Designing a minibinder against a bacterial acetyltransferase

The target is a bacterial acetyltransferase, or possibly one domain of it. The site is a surface of loops and short strands, and the binder is a helical protein of 94 residues that faces it mainly with its third and fourth helices.

Target sequence: MFDRSIRYHCVKEGELVIGSHTHVGAGTHVCARQSVLIGDNVLIAEHVTIRDQDHIFGPGLVTARSGFATAPIVIGNNVWCGAKVTVTKGVSIGDNAVIGANSVVTKDIPSEVVAAGNPAAVIREITSSNP

Starting binder: QRRLSARERRQREALAARLRETAARYSPDDLPDADEMADRLFRDLGRLSFPTFMFLYRAVMAADFPDERYKDYLIELLARLSDREVEAEAAEQQ

Co-folded model of the target and the binder:
Amino acid sequence: MFDRSIRYHCVKEGELVIGSHTHVGAGTHVCARQSVLIGDNVLIAEHVTIRDQDHIFGPGLVTARSGFATAPIVIGNNVWCGAKVTVTKGVSIGDNAVIGANSVVTKDIPSEVVAAGNPAAVIREITSSNP
Amino acid sequence: QRRLSARERRQREALAARLRETAARYSPDDLPDADEMADRLFRDLGRLSFPTFMFLYRAVMAADFPDERYKDYLIELLARLSDREVEAEAAEQQ
């Protein structure tokens, strides 16, 4: 089932890949100017923002022109991304990670952990007997 | 998939039963607020493992529903319930 409130923005030379059996919730915005790769069996909840870009700022800049700084985002397999999470450019989220709701992910998240907060930090590891 | 422990199996069955009860009890127009239902379920079921949430997510994604609003609701409910679990994990770290 496709949710019509989800917004995907893939610019001409950008790459957006979303794997099999991956759910993307209502109001979520995925923006790929360079590359956003999302694996299989991922739950991305509602109102998540995944953007591989930021506006470029400079000191004293009052110009009609601005550009974007980009860096690729990779979200692994079996990731659970809670509601209202923000994933910023250049972040890799490892397989089987859980990101708590309202988190802001500005740094890589290892595989098989629970991370939460703004900025998101690892709060525990998920063992294979309890993945 | 790894083989389940008896504890993990009981967790999955308990949550699955509550999800089925919720879908059976309400029409799509009368589904309760997901945050309120998540509060109720977390209170009733206590702590649940993240593998349990993922297992049921996959089951809901694969299931046929008479109305797709049930599928959407149950996925949202699982997400909101797991949010309570993450909050409980964070509180234990303090």
């Amino acid at each position: 089932m496709f949710d019509r409130s989800i917004r995907y923005h893939c610019v001409k030379e950008g790459e957006l890949v979303i794997g099999s059996h991956t759910h993307v919730g209502a109001g979520t915005h995925v923006c790929a100017r360079q590359s956003v790769l999302i694996g299989d069996n991922v739950l991305i909840a509602e109102h998540v923002t995944i953007r591989d870009q930021d506006h470029i700022f400079g000191p004293g800049l009052v110009t009609a022109r601005s550009g974007f700084a980009t860096a690729p985002i990779v979200i692994g397999n079996n990731v659970w991304c809670g509601a209202k999470v923000t994933v910023t450019k250049g972040v890799s989220i490892g397989d089987n990670a859980v990101i708590g709701a309202n988190s802001v992910v500005t740094k890589d998240i290892p595989s098989e952990v629970v991370a939460a907060g703004n900025p998101a930090a690892v709060i525990r590891e998920i063992t294979s007997s309890n993945p | 998939q790894r083989r389940l422990s008896a504890r993990e199996r009981r967790q999955r069955e308990a949550l699955a039963a509550r999800l089925r009860e919720t879908a059976a009890r309400y029409s799509p127009d009368d589904l309760p607020d997901a945050d309120e239902m998540a509060d109720r379920l977390f209170r009733d079921l206590g702590r649940l493992s993240f593998p349990t949430f993922m297992f049921l997510y996959r089951a809901v994604m694969a299931a046929d529903f008479p109305d797709e609003r049930y599928k959407d609701y149950l996925i949202e409910l699982l997400a909101r319930l797991s949010d309570r679990e993450v909050e409980a994990e964070a509180a234990e770290q303090q």

The site runs from the target's His23 and Leu43, past Trp80, to Val98 and Val114, with charged Glu46 and Arg124 at its edges. Each mutant is made from the working design, the best binder so far, and compared with it. Every structure and every effect on binding here is computed, and none is measured.

1. What does Phe53→Lys + Leu78→Gln do to the binder? Predicted affinity is far lower. Both original residues lie against the target's Trp80, and the mutant cannot be placed reliably on the target. Polar side chains probably make poor cover for that large ring, though the two edits cannot be judged separately.

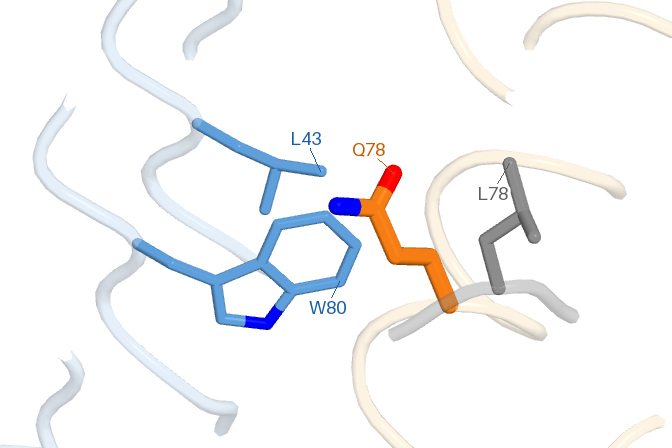
Leu78→Gln, overlaid on the earlier pose near the target's Leu43 and Trp80, with the old side chain gray, the new one orange and target residues blue. Throughout, dashed lines are the polar contacts of just the one model drawn; the description keeps to bonds found in a majority of the models.

2. How does Tyr57→Glu fare? Predicted binding is much weaker. The tyrosine, on helix 3, hydrogen-bonds to the backbone of the target's His21, His23 and Val42, and rests against His23, Val42, Leu43 and Trp80. With glutamate, no dependable pose emerges. Removing a ring and putting a charge among these largely nonpolar surfaces is the likely cost.

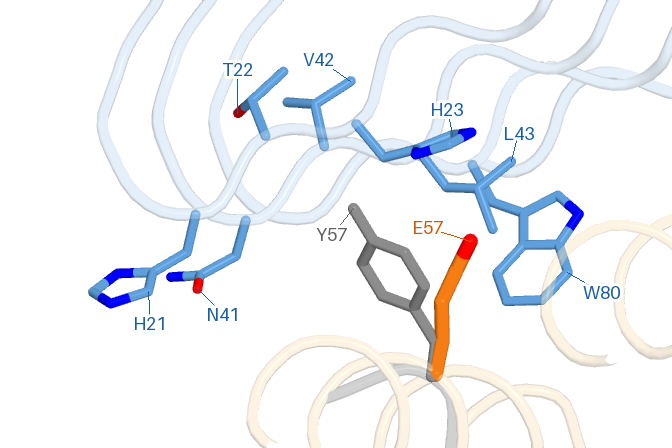
Tyr57→Glu, overlaid on the earlier pose, with the target's His21, His23, Val42, Leu43 and Trp80.

3. What follows from Leu78→Asn + Ala90→His? Predicted affinity decreases sharply, and the binder's position becomes uncertain. Its Leu78 covers the target's Trp80, whereas its Ala90 only grazes the target's Ile123. Losing the leucine's nonpolar contact is a plausible cause, but the histidine may contribute.

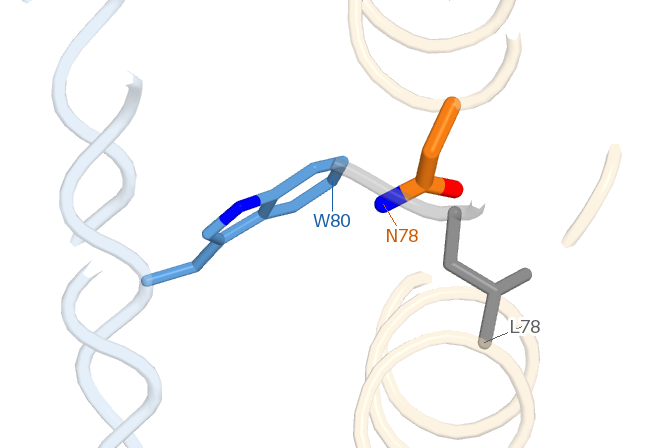
Leu78→Asn beside the target's Trp80.

4. What happens with Tyr57→Met + Asp72→Phe? Predicted binding is reduced, with no trustworthy pose. Methionine is nonpolar but lacks the tyrosine's flat ring and hydroxyl, while the binder's Asp72 has only a glancing contact with the target's Met1. The tyrosine has more to lose, although this pair alone cannot assign the effect.

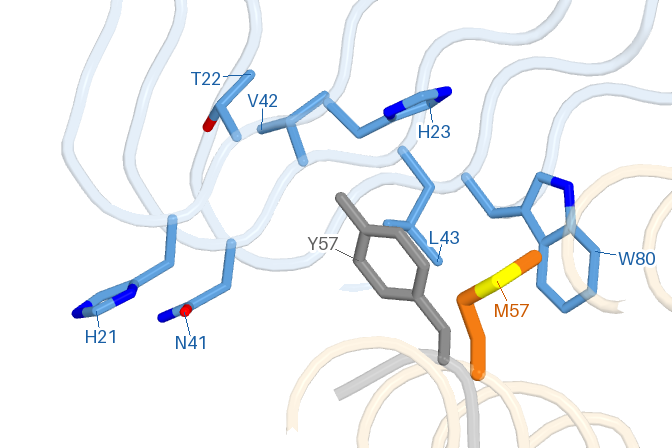
Tyr57→Met with the target's His21, His23, Val42, Leu43 and Trp80.

5. How does the binder respond to Tyr57→His + Leu78→Lys? Predicted affinity is much lower, and the complex is too uncertain to show new contacts. Both original side chains touch the target's Trp80. Histidine offers a smaller, more polar ring and lysine brings a charge, so either could spoil the nonpolar fit.

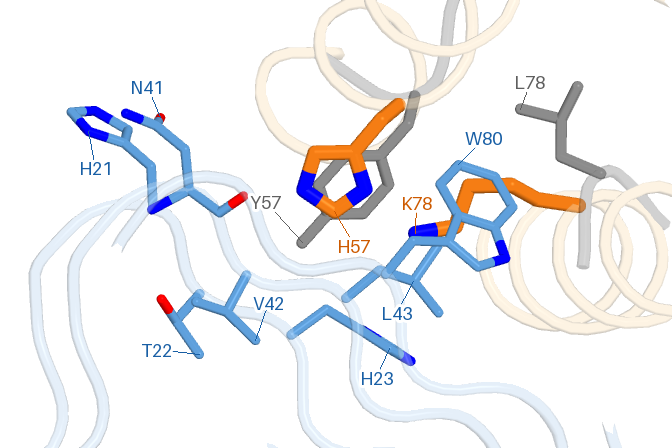
Tyr57→His + Leu78→Lys, overlaid on the earlier pose, with the target's His23, Val42, Leu43 and Trp80.

6. What does Tyr57→Met do alone? Predicted binding is weaker, again without a reliable pose. This edit is therefore enough to account for the loss in mutant 4. A flexible chain apparently cannot reproduce the broad contact the ring makes with the target's Val42, Leu43 and Trp80.

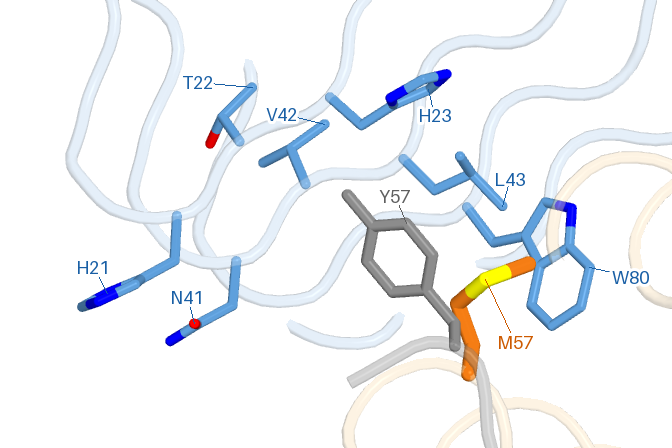
Tyr57→Met near the target's His23, Val42, Leu43 and Trp80.

7. What is the effect of Ala79→Asp? Predicted affinity decreases steeply, and the binder finds no convincing placement. The alanine, on helix 4, only brushes the target's Leu43, Ala45 and Trp80. Aspartate would push a charge into that nonpolar space, near the target's likewise negative Glu46. A residue with little contact can still have little room to change.

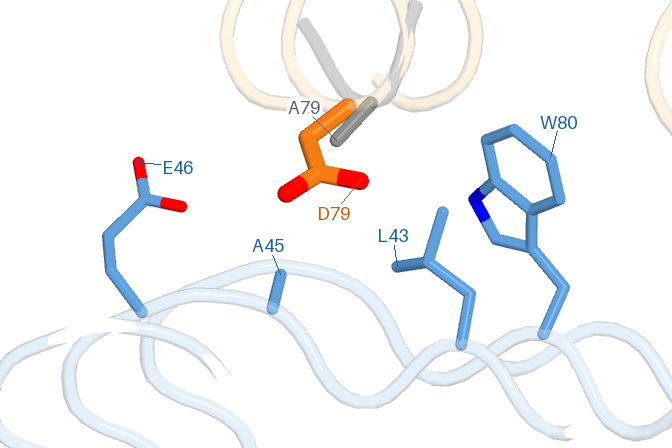
Ala79→Asp, overlaid on the earlier pose, with the target's Leu43, Ala45, Glu46 and Trp80.

8. Where does Arg80→Trp + Ser82→Leu lead? Predicted binding is reduced, and the pose is in doubt. The binder's Arg80 forms a salt bridge with the target's Glu46, and its Ser82 touches and hydrogen-bonds to the target's Trp80. Neither replacement can supply the same polar interaction, and both add bulk. Which edit matters more is unresolved.

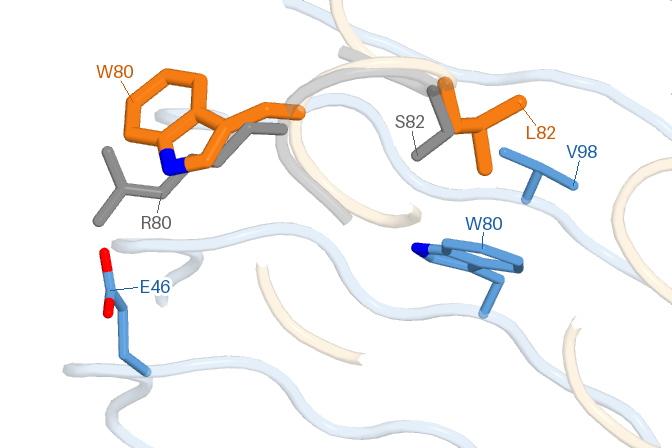
Arg80→Trp + Ser82→Leu with the target's Glu46, Trp80 and Val98.

9. What comes of Phe53→Leu? Predicted affinity is higher. Leucine keeps the phenylalanine's contact with the target's Trp80, while the hydrogen bond from the binder's Ser82 to that tryptophan disappears. The contacts do not explain the gain, though a smaller nonpolar side chain may settle more easily against the ring. This mutant becomes the working design.

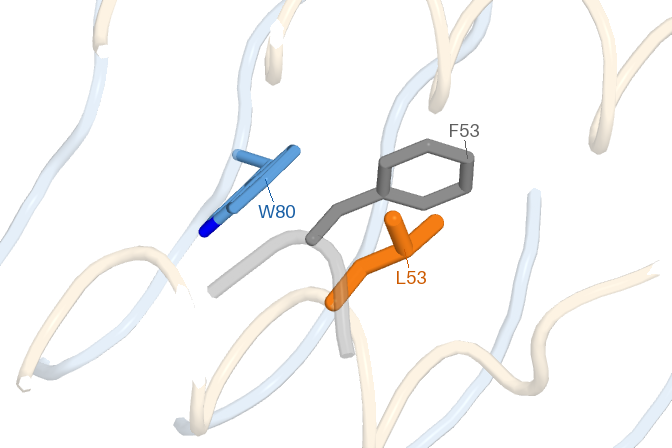
Phe53→Leu beside the target's Trp80.

10. How does Met54→Phe change things? Predicted binding is greatly improved. In the working design, the methionine on helix 3 touches only the target's Trp80. Phenylalanine keeps that contact and also reaches the target's Asn96 and Val98, so its broad, rigid ring seems to fill space that methionine leaves open. The edit joins Leu53 in the working design.

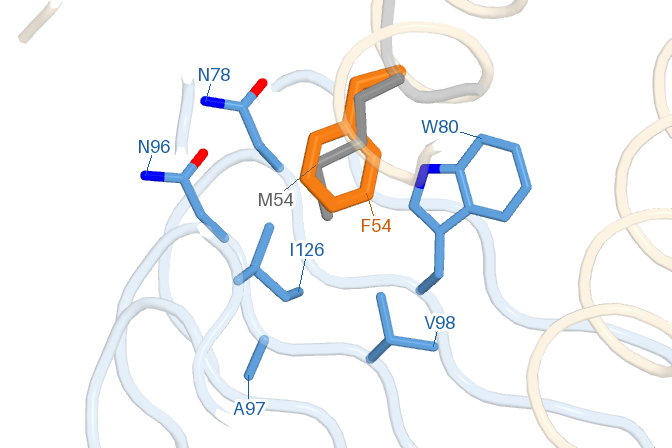
Met54→Phe with the target's Asn78, Trp80, Asn96 and Val98.

11. What does Ile75→Thr bring? Predicted affinity is lower. Like isoleucine, threonine touches the target's His23 and Leu43, but the binder's Arg58 loses its contact with the target's Asn41. Threonine is smaller and more polar, so it probably buries less nonpolar surface against the same partners.

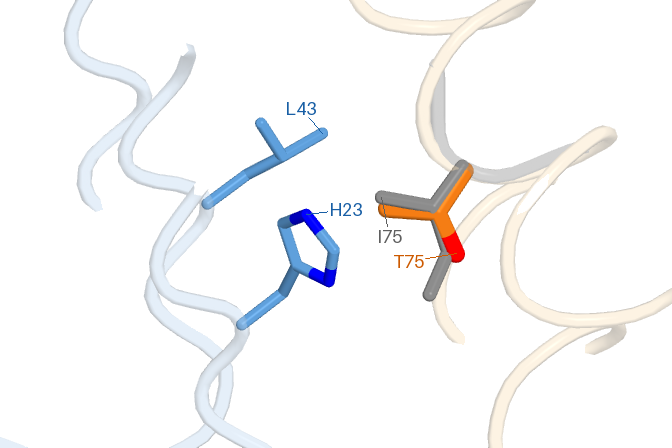
Ile75→Thr with the target's His23 and Leu43.

12. What is the result of Phe50→Leu? Predicted binding is far weaker. The phenylalanine spans the target's Val98, Val114 and Ile126, while leucine reaches only Val98. The binder's Phe54 also trades the target's Asn96 and Val98 for Asn78. The large ring appears both to cover this hydrophobic patch and to hold its neighbour in place. The swap that helps at binder position 53 thus has the opposite effect one helical turn away.

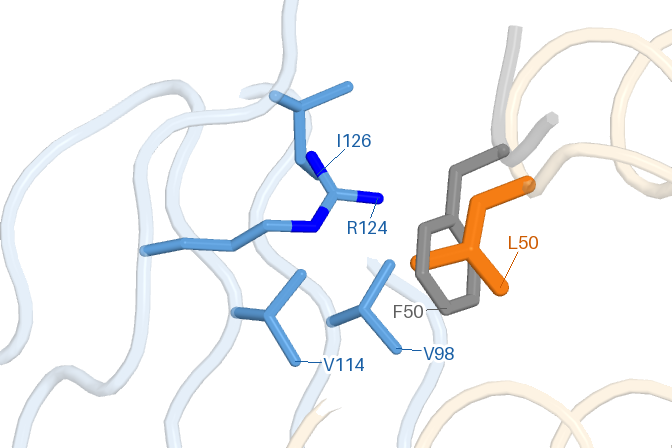
Phe50→Leu with the target's Val98, Val114, Arg124 and Ile126.

13. What happens on making Tyr57→Phe? Predicted binding is essentially unchanged. The three hydrogen bonds to the target's backbone go with the hydroxyl, but the ring still meets the target's Asn41, Val42, Leu43 and Trp80 and adds His23. This suggests that the ring supplies most of the residue's value. The working design keeps tyrosine.

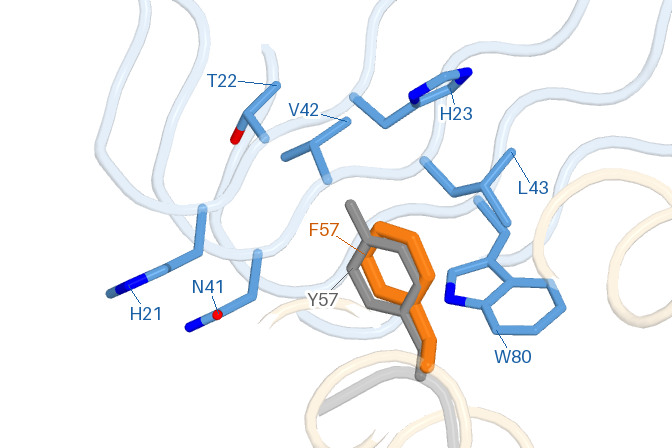
Tyr57→Phe with the target's His23, Asn41, Val42, Leu43 and Trp80.

14. How does Ala79→Lys turn out? Predicted affinity decreases. Alanine now touches the target's Leu43; lysine adds contact with Ala45 and Glu46, a hydrogen bond to His23 and a salt bridge to Glu46. However, the binder's Arg80 loses its own bridge to that glutamate, and its Ile75 loses the target's Leu43. The lysine seems to gain contacts at its neighbours' expense. With mutant 7, this points to a position suited to a small, uncharged residue.

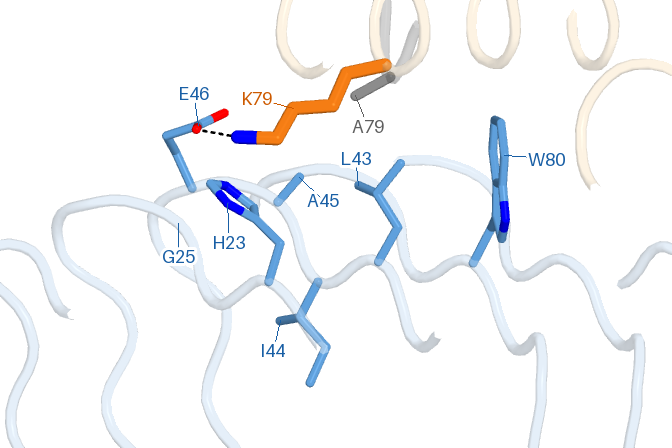
Ala79→Lys with the target's His23, Leu43, Ala45 and Glu46.

15. What does Tyr57→Lys do? Predicted binding is strongly reduced. Lysine still touches the target's Leu43 and Trp80 and hydrogen-bonds to Asn78 and the backbone of Asn41, but the tyrosine's hydrogen bonds and its contact with Val42 are gone. The binder's Arg58 loses the target's Asn41, while its Phe54 gains Ile126. New polar contacts apparently cannot pay for a missing ring and a partly buried charge.

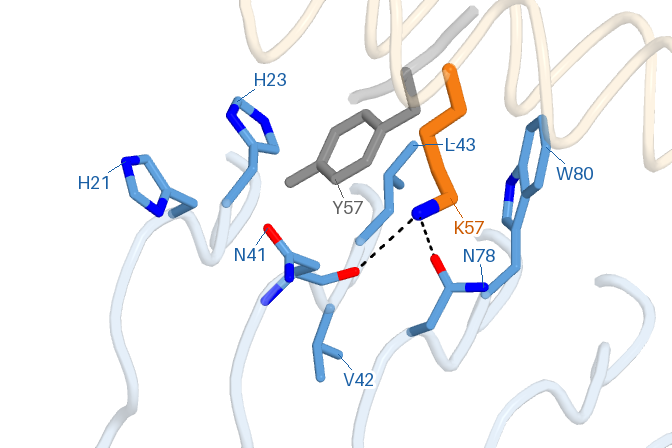
Tyr57→Lys with the target's Asn41, Val42, Leu43, Asn78 and Trp80.

16. What follows from Ala90→Arg? Predicted affinity stays about the same. Alanine just skims the target's Ile123, whereas arginine lies along both Ile123 and Ala116. Extra contact from a flexible side chain at the rim may simply be worth little. The working design retains alanine.

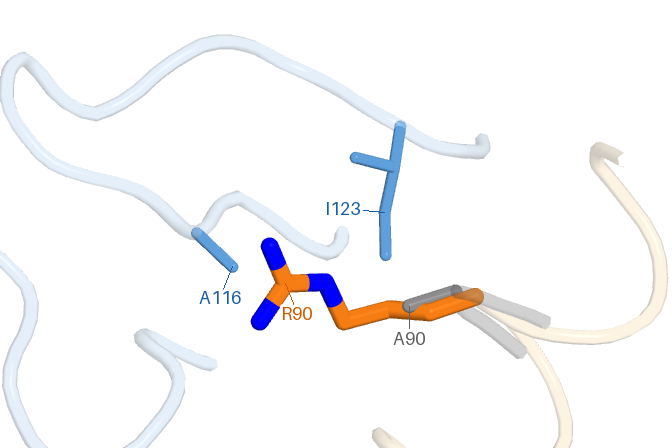
Ala90→Arg with the target's Ala116 and Ile123.

17. What is the outcome of Leu48→Val + Glu89→Asp? Predicted binding is stronger. The loop leucine only grazes the target's Pro131, and valine makes no lasting contact. Aspartate preserves the glutamate's contact and salt bridge with the target's Arg124, while the binder's Arg47 moves near that same positive charge. These contacts offer no clear reason for the gain, and neither edit can be credited alone. Both enter the working design.

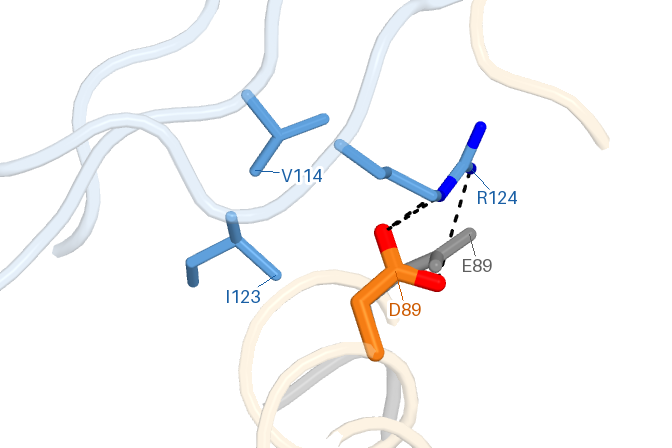
Glu89→Asp with the target's Val114, Ile123 and Arg124.

18. How does Tyr57→Leu compare? Predicted affinity is lower. Leucine keeps the target's Leu43 and Trp80 but loses Asn41, Val42 and the backbone hydrogen bonds. The binder's Phe54 exchanges the target's Asn96 for Asn78, and new contacts from its Phe50 and Pro51 to the target's Pro131 do not make up the difference. As with methionine, nonpolar character seems insufficient without the ring's shape.

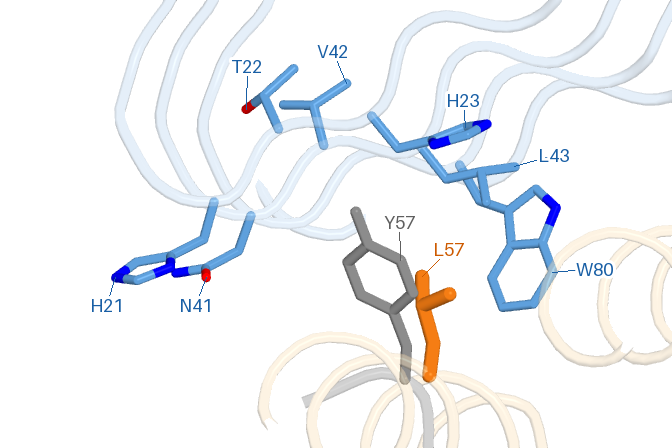
Tyr57→Leu with the target's Asn41, Val42, Leu43 and Trp80.

19. What does Arg2→Lys change? Predicted binding is effectively unaltered. The arginine, near the binder's N-terminus, hardly reaches the target's Ser128 and Ser129, and lysine has no consistent partner. A swap that keeps the charge at so peripheral a position would be expected to matter little. The working design keeps arginine.

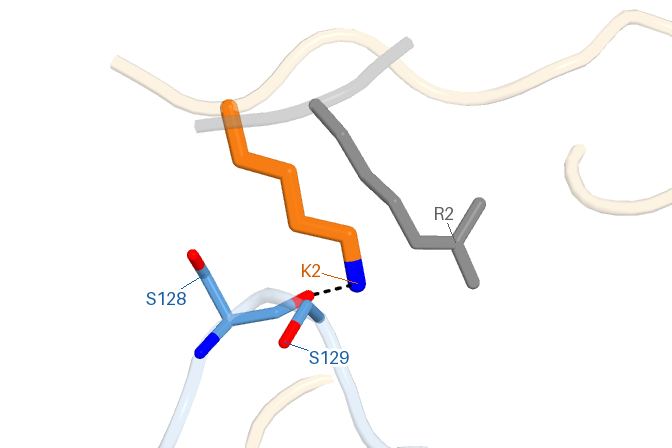
Arg2→Lys near the target's Ser128 and Ser129.

The best design overall is mutant 17, which carries Leu48→Val + Phe53→Leu + Met54→Phe + Glu89→Asp. Its predicted affinity is far higher than the starting binder's, and its interface is modelled with confidence.

Final binder: QRRLSARERRQREALAARLRETAARYSPDDLPDADEMADRLFRDLGRVSFPTLFFLYRAVMAADFPDERYKDYLIELLARLSDREVEADAAEQQ

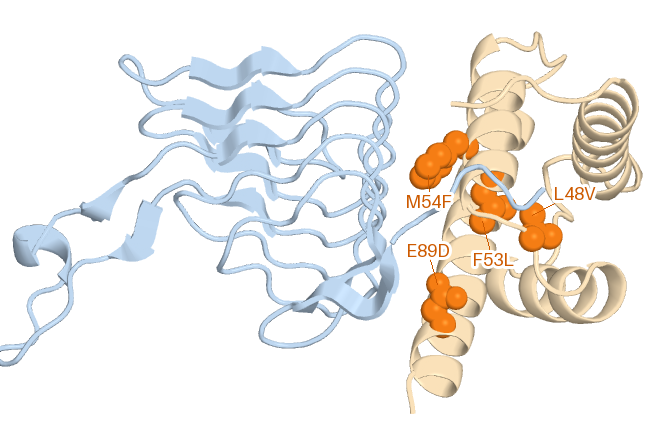
The final complex, with the target pale blue, the binder pale orange and side chains that differ from the start as orange spheres.

For this target, the predictions favor a nonpolar face built around three aromatic rings on the binder's helix 3. Phe50 covers the target's Val98, Val114 and Ile126. Phe54 links the target's Trp80 to Asn96 and Val98. Binder position 57 needs tyrosine or phenylalanine against the target's Val42, Leu43 and Trp80, with the hydroxyl apparently optional. At binder position 53, leucine is preferred to phenylalanine.

On helix 4, the predictions favor the binder's nonpolar Ile75 against the target's His23 and Leu43, with a small Ala79 nearby. The binder's Leu78 also looks worth keeping against the target's Trp80, although it is only ever changed alongside another residue. At the edges, the best design pairs its Arg80 with the target's Glu46 and its Asp89 with the target's Arg124, but neither salt bridge is tested in isolation. Binder positions 2 and 90 tolerate the single edits tried. The changes to avoid are losing the ring at binder position 50 or 57, placing a charge at 57 or 79, and making the side chains that face the target's Leu43 and Trp80 more polar.